User: The target is an aldolase from Rhodospirillales, possibly just one domain of it: MTVFDDREKAFEAKFHLDQEMEFKVRVRRDKLLGLWAADKMGISGDAARTYALSVVDVEFNGSDHDCGHKVLRDFGANGIAIGEDEIRHRMAVLMEIAREQIYEEMSTGSHGARPT

The starting binder is a nanobody: QVQLVESGGGLVQAGDSLRLSCAASGRTISKYDMGWFRQALGKEREFVAVIGWNGDETYYTDSVKGRFTISRDNAKNTVYLQMNSLKPEDTAVYYCARLLFPTGNSGAILDNVNYWGQGTQVTVSS

This is the structural model for those sequences.
Amino acid sequence: MTVFDDREKAFEAKFHLDQEMEFKVRVRRDKLLGLWAADKMGISGDAARTYALSVVDVEFNGSDHDCGHKVLRDFGANGIAIGEDEIRHRMAVLMEIAREQIYEEMSTGSHGARPT
Amino acid sequence: QVQLVESGGGLVQAGDSLRLSCAASGRTISKYDMGWFRQALGKEREFVAVIGWNGDETYYTDSVKGRFTISRDNAKNTVYLQMNSLKPEDTAVYYCARLLFPTGNSGAILDNVNYWGQGTQVTVSS
């Protein structure tokens, strides 16, 4: 193994880790957004968790991949008078919270200590 | 990492007022939703009041409505709980908390707490 081989593997590992972290952050944000939206629509318990998973699924299924648009449509269908500007604000705040949660889990060794 | 520190607790008599303060160290709380919770001896922790990041949403548990007011001063990075007409049943350790989002749903409110403060004792004698 040469010095160049080691540097190439380090770059590839860092790139993959960065992509995994951003993916986890987006998934966490979408779940939190879904739980917030469920609360505003009066959905609780297991139904709220199921709704939150449906918000996450927008990222990966063949629609416009915009979970904010899904929440906006669902609010309209349920008579919730919360508009897109407020949803976008919530998404931005929850993105910051999600990033903190994911990075804190990595920093405290939650991945290594794994409370399961 | 945020650390929330409550202050303003103490021993008072029924009918008195107290104002609790919650300050954050290290990080701003001005963009986050915040709450006050309390735990009486031998009881589960319960929500008292919630305030949205911009102050436009507030929620109170029924037993404190009309007596307690949650407020915030984002320039001072501080959240307050004004407690008027205190009763012996208000005796508890009071906790500040940073929330994931503002809600008044008491059945889910504890799962909504992101960070807890250290707590301050409030004791109301008759």

With both chains numbered sequentially, how does it sit?

Expert: Every structure and binding effect here is computed, not measured. The nanobody lies against a helical surface. In CDR1, R27, K31 and D33 form salt bridges with the target's E100, E96 and R90 respectively, while Y32 rests on I97. In CDR2, W53 packs against the target's H89 and E57 pairs with K40. In CDR3, R98 pairs with the target's E100, and F101 lies against L35, W36 and D39.

User: Take K31P, P102I and N114D together. K31 pairs with the target's E96, P102's backbone hydrogen-bonds to K40, and N114 grazes I97 and Q101. Is the predicted effect a gain, a loss or neutral?

Expert: A gain, so this variant becomes the incumbent, the best design so far. P31 makes a backbone hydrogen bond with the target's H89, I102 only brushes D39 and K40, and D114 sits near the like-charged E100. The binder's L100 and G104 gain backbone hydrogen bonds to R90 and D39. The loops may settle better, but no single substitution can take the credit.

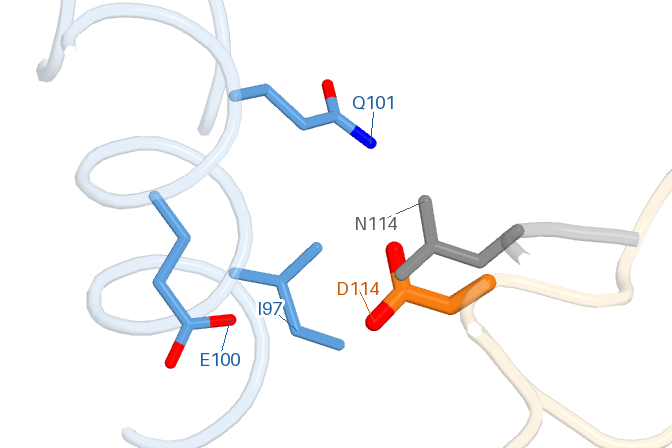
N114D beside the target's I97, E100 and Q101, with the old side chain gray, the new one orange and target residues blue. The close-ups each come from a single predicted structure, whose polar contacts are dashed; the text follows the consensus of the predictions, so the two can differ.

User: L99 in CDR3 lightly touches the target's I97. What would you expect L99R to do to binding?

Expert: Probably weaken it greatly. No reliable pose emerges. A long, charged side chain may fit poorly beside that hydrophobic residue.

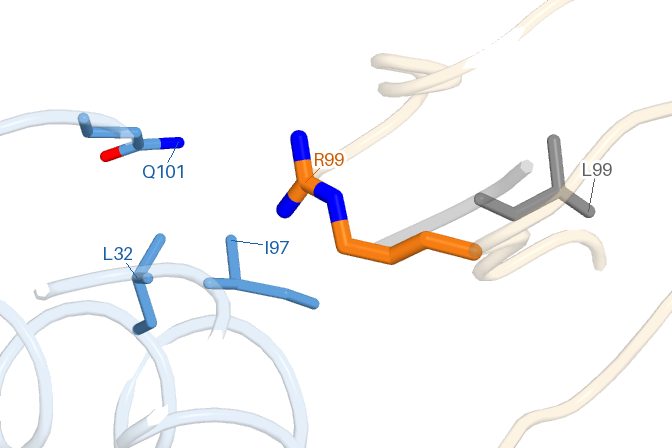
L99R with the target's L32, I97 and Q101.

User: D33 pairs with the target's R90, L100 contacts L32, I97 and R90, and T103 hydrogen-bonds to D39. Do D33F, L100V and T103L make a better binder?

Expert: No, a far worse one is predicted, without a dependable pose. Removing two polar partners could explain it, though the effects can't be separated.

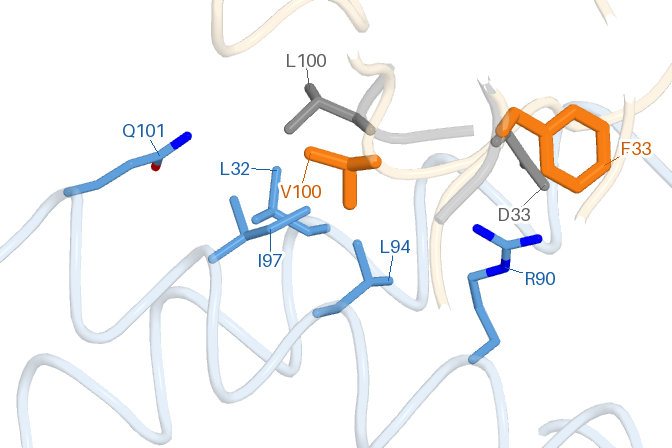
L100V and D33F overlaid on the earlier pose, with the target's L32, R90 and I97.

User: D33E alone changes the residue paired with the target's R90. Is it predicted to improve on the incumbent?

Expert: No, it is a large step backward, with no confident placement. Glutamate keeps the charge but is one carbon longer, so reach apparently matters too.

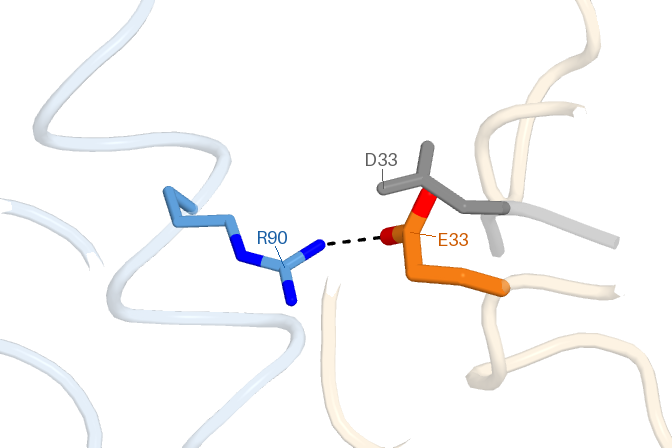
D33E with the target's R90.

User: D33G, L100M and T103N alter the residues meeting the target's R90, L32, I97 and D39. Before I order this variant, does it hurt binding?

Expert: Yes, predicted binding suffers badly, and the pose changes. G33 has no stable contact, M100 makes a backbone hydrogen bond with the target's Q101, and N103 scarcely reaches D39. Losing the R90 salt bridge may unseat the binder.

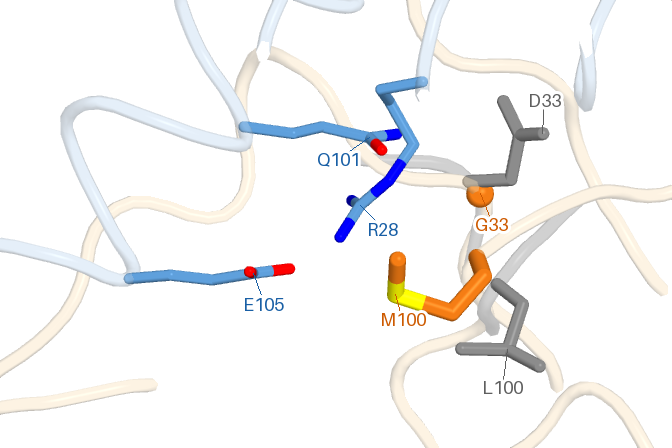
L100M and D33G, with the old binder overlaid on the new pose, near the target's R28, Q101 and E105.

User: P31 bonds to the target's H89, Y32 covers V93 and I97, and D33 pairs with R90. How would you label P31E, Y32A and D33E together: gain, loss or neutral?

Expert: A large predicted loss. E33 does pair with the target's R90, but the pose shifts, E31 only skims H89 and V93, and A32 has no lasting contact. The binder's L100 also loses R90 and I97. The salt bridge alone seems insufficient.

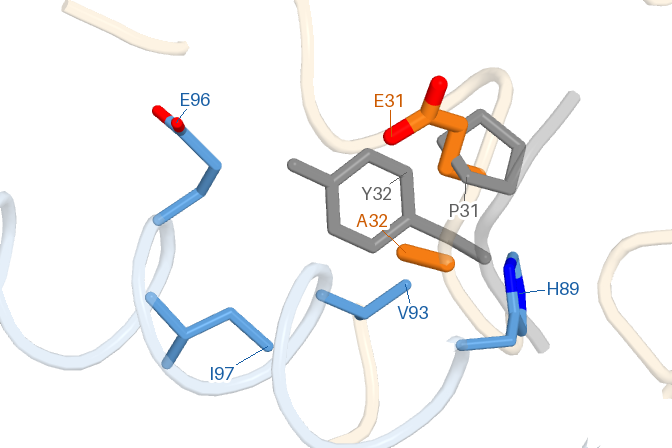
Y32A and P31E with the target's H89, V93, E96 and I97.

User: What should P31I, Y32N and T103K do? The old residues meet the target's H89, the V93 and I97 patch, and D39 respectively.

Expert: Probably weaken binding sharply. I31 packs against H89 and V93, N32 hardly reaches V93 and I97, and K103 rests on D39 without a salt bridge. Two lost hydrogen bonds and thinner hydrophobic cover may all contribute.

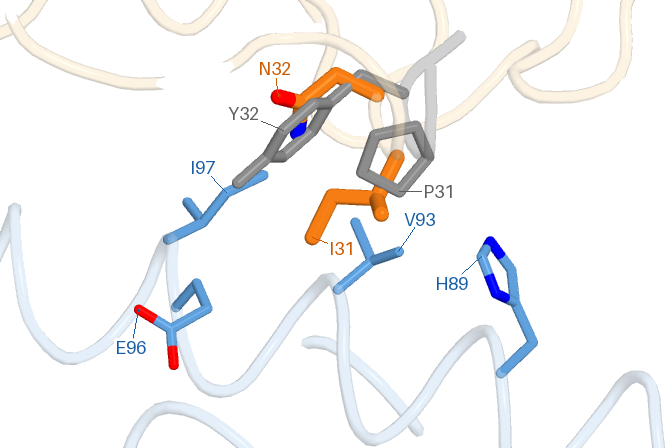
P31I and Y32N with the target's H89, V93, E96 and I97.

User: Does D33A, replacing the partner of the target's R90, make a better binder?

Expert: No, a much worse one in the predictions. The pose changes and A33 holds no steady contact. This single substitution suggests that aspartate anchors the binder.

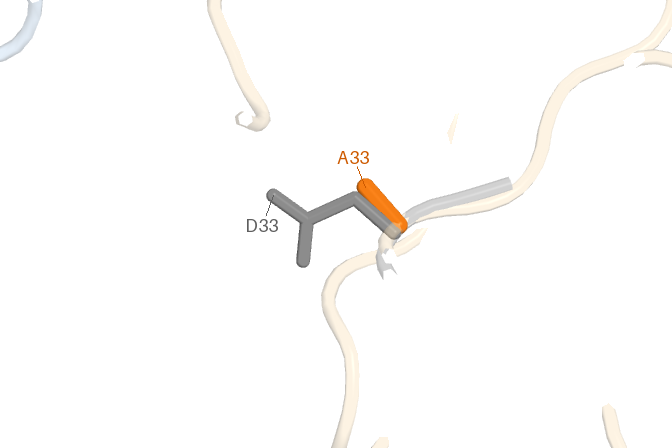
D33A, with the old binder overlaid on the new pose and no target residue close enough to draw.

User: P31 and D33 meet the target's H89 and R90, and F101 lies on L35, W36 and D39. Are P31V, D33Y and F101M together a predicted improvement?

Expert: No, a major step backward, with no trustworthy pose. Losing D33 might suffice, so this says little about the other two.

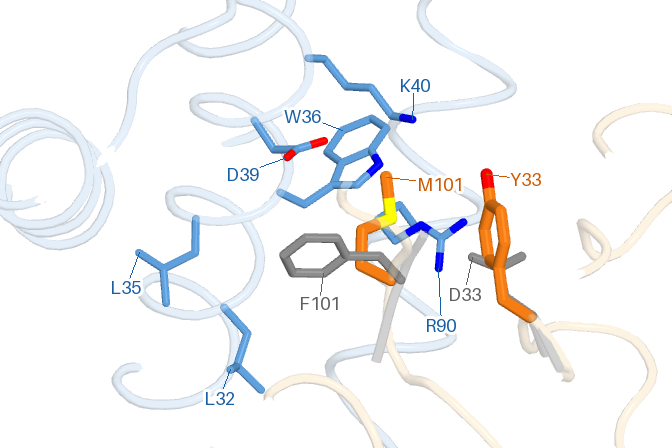
F101M and D33Y overlaid on the earlier pose, with the target's L35, W36, D39 and R90.

User: Before I order F101W, does changing the ring that lies on the target's L35, W36 and D39 hurt?

Expert: No, it is predicted to help, and it joins the incumbent. W101 keeps L35 and W36 and packs against L94 in place of D39. The larger ring likely fills this hydrophobic space between helices better.

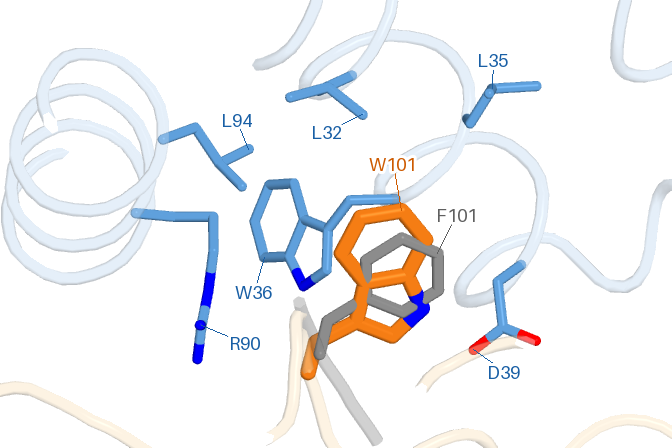
F101W with the target's L35, W36, D39 and L94.

User: G104 in CDR3 now just brushes the target's D39. Is G104D a gain, a loss or neutral?

Expert: Neutral in the predictions, so the incumbent stays. D104 makes no consistent contact and presumably faces solvent.

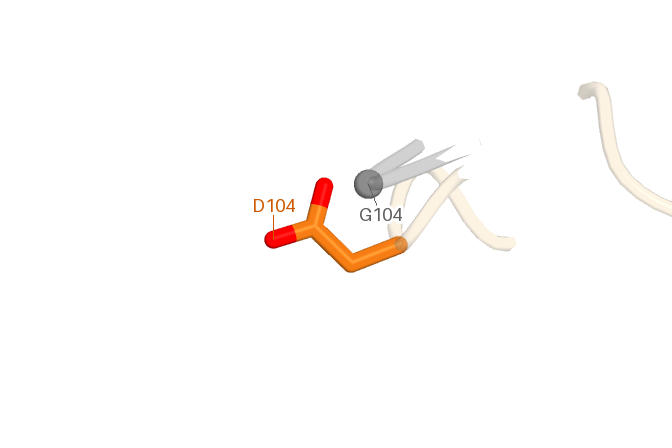
G104D, with no target residue close enough to draw.

User: L100 packs against the target's I97, and its backbone bonds to R90. What would you expect from L100M alone?

Expert: Probably stronger binding, and it is carried forward. M100 keeps both contacts and also packs against the target's L32. Flexible methionine may fit this hydrophobic patch more closely. Its earlier showing alongside D33G and T103N was thus a poor guide.

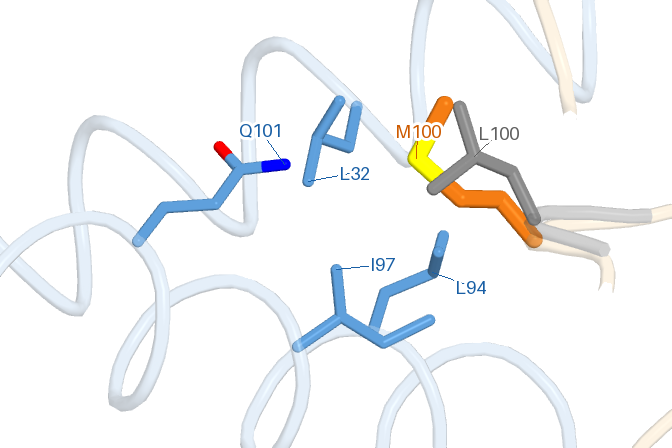
L100M with the target's L32, L94, I97 and Q101.

User: I102's backbone now hydrogen-bonds to the target's K40. Does I102P make a better binder?

Expert: No, a far worse one is predicted, with no convincing pose. Proline made that same bond in the starting design, so the contacts don't explain this. Perhaps the altered loop no longer tolerates its rigidity.

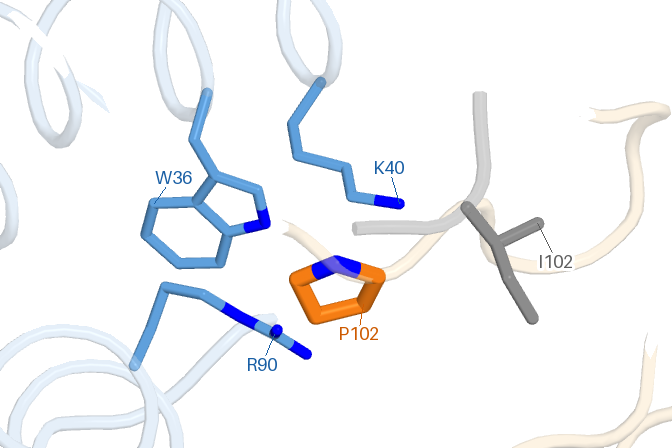
I102P overlaid on the earlier pose, with the target's W36, K40 and R90.

User: Y32 covers the target's V93 and I97. Is Y32V predicted to beat the incumbent?

Expert: No, it is a step backward. V32 keeps V93 but loses I97, and the binder's R27 loses its salt bridge with E100. Valine seems too short to span the patch.

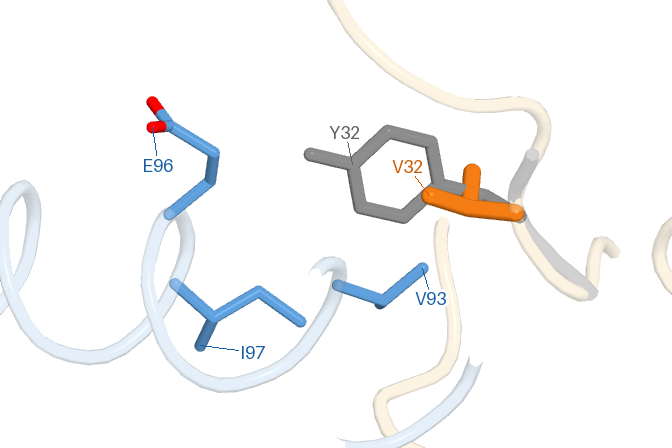
Y32V with the target's V93, E96 and I97.

User: W101 packs against the target's L35, W36 and L94. Would W101Q hurt binding?

Expert: Yes, predicted binding suffers severely, and no firm pose is found. A smaller, polar amide probably can't replace the ring among those nonpolar residues.

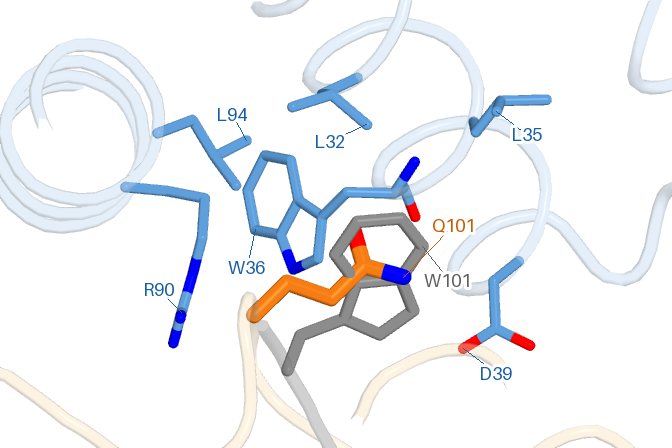
W101Q overlaid on the earlier pose, with the target's L35, W36 and L94.

User: And W101E, replacing the same ring on the target's L35, W36 and L94: gain, loss or neutral?

Expert: A large predicted loss, with no reliable pose. It likely sacrifices the same packing while putting a negative charge near the target's D39.

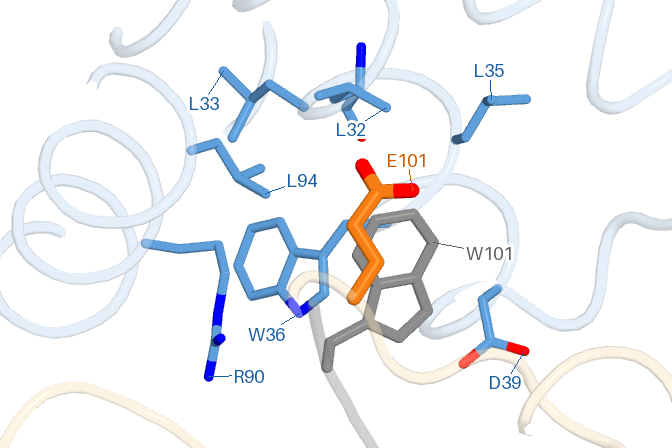
W101E overlaid on the earlier pose, with the target's L35, W36, D39 and L94.

User: Which design is best overall?

Expert: The one carrying K31P, L100M, F101W, P102I and N114D. It has a confident modelled interface and is predicted to bind far better than the start.

Its sequence is: QVQLVESGGGLVQAGDSLRLSCAASGRTISPYDMGWFRQALGKEREFVAVIGWNGDETYYTDSVKGRFTISRDNAKNTVYLQMNSLKPEDTAVYYCARLMWITGNSGAILDNVDYWGQGTQVTVSS

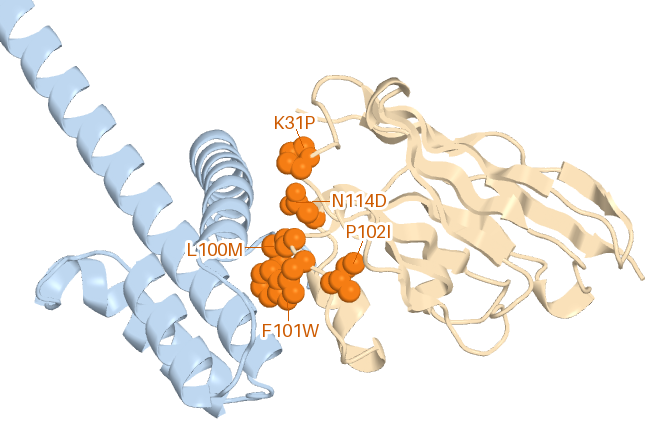
The whole final complex, with the target pale blue, the binder pale orange and side chains that differ from the start as orange spheres.

User: What does this target want from a binder?

Expert: The predictions favor hydrophobic packing bordered by well-placed charges. On the binder, that means tryptophan at 101 against the target's L35, W36 and L94, methionine at 100 against L32 and I97, and tyrosine at 32 across V93 and I97. Position 33 wants aspartate specifically, paired with the target's R90. The binder's R27 and R98 meet the acidic edge around E100, while P31, I102 and T103 hydrogen-bond to H89, K40 and D39, though these contacts are less well tested.

The predictions argue against replacing D33, even with glutamate, shrinking Y32, putting glutamine or glutamate at 101 or arginine at 99, and restoring proline at 102 in this loop.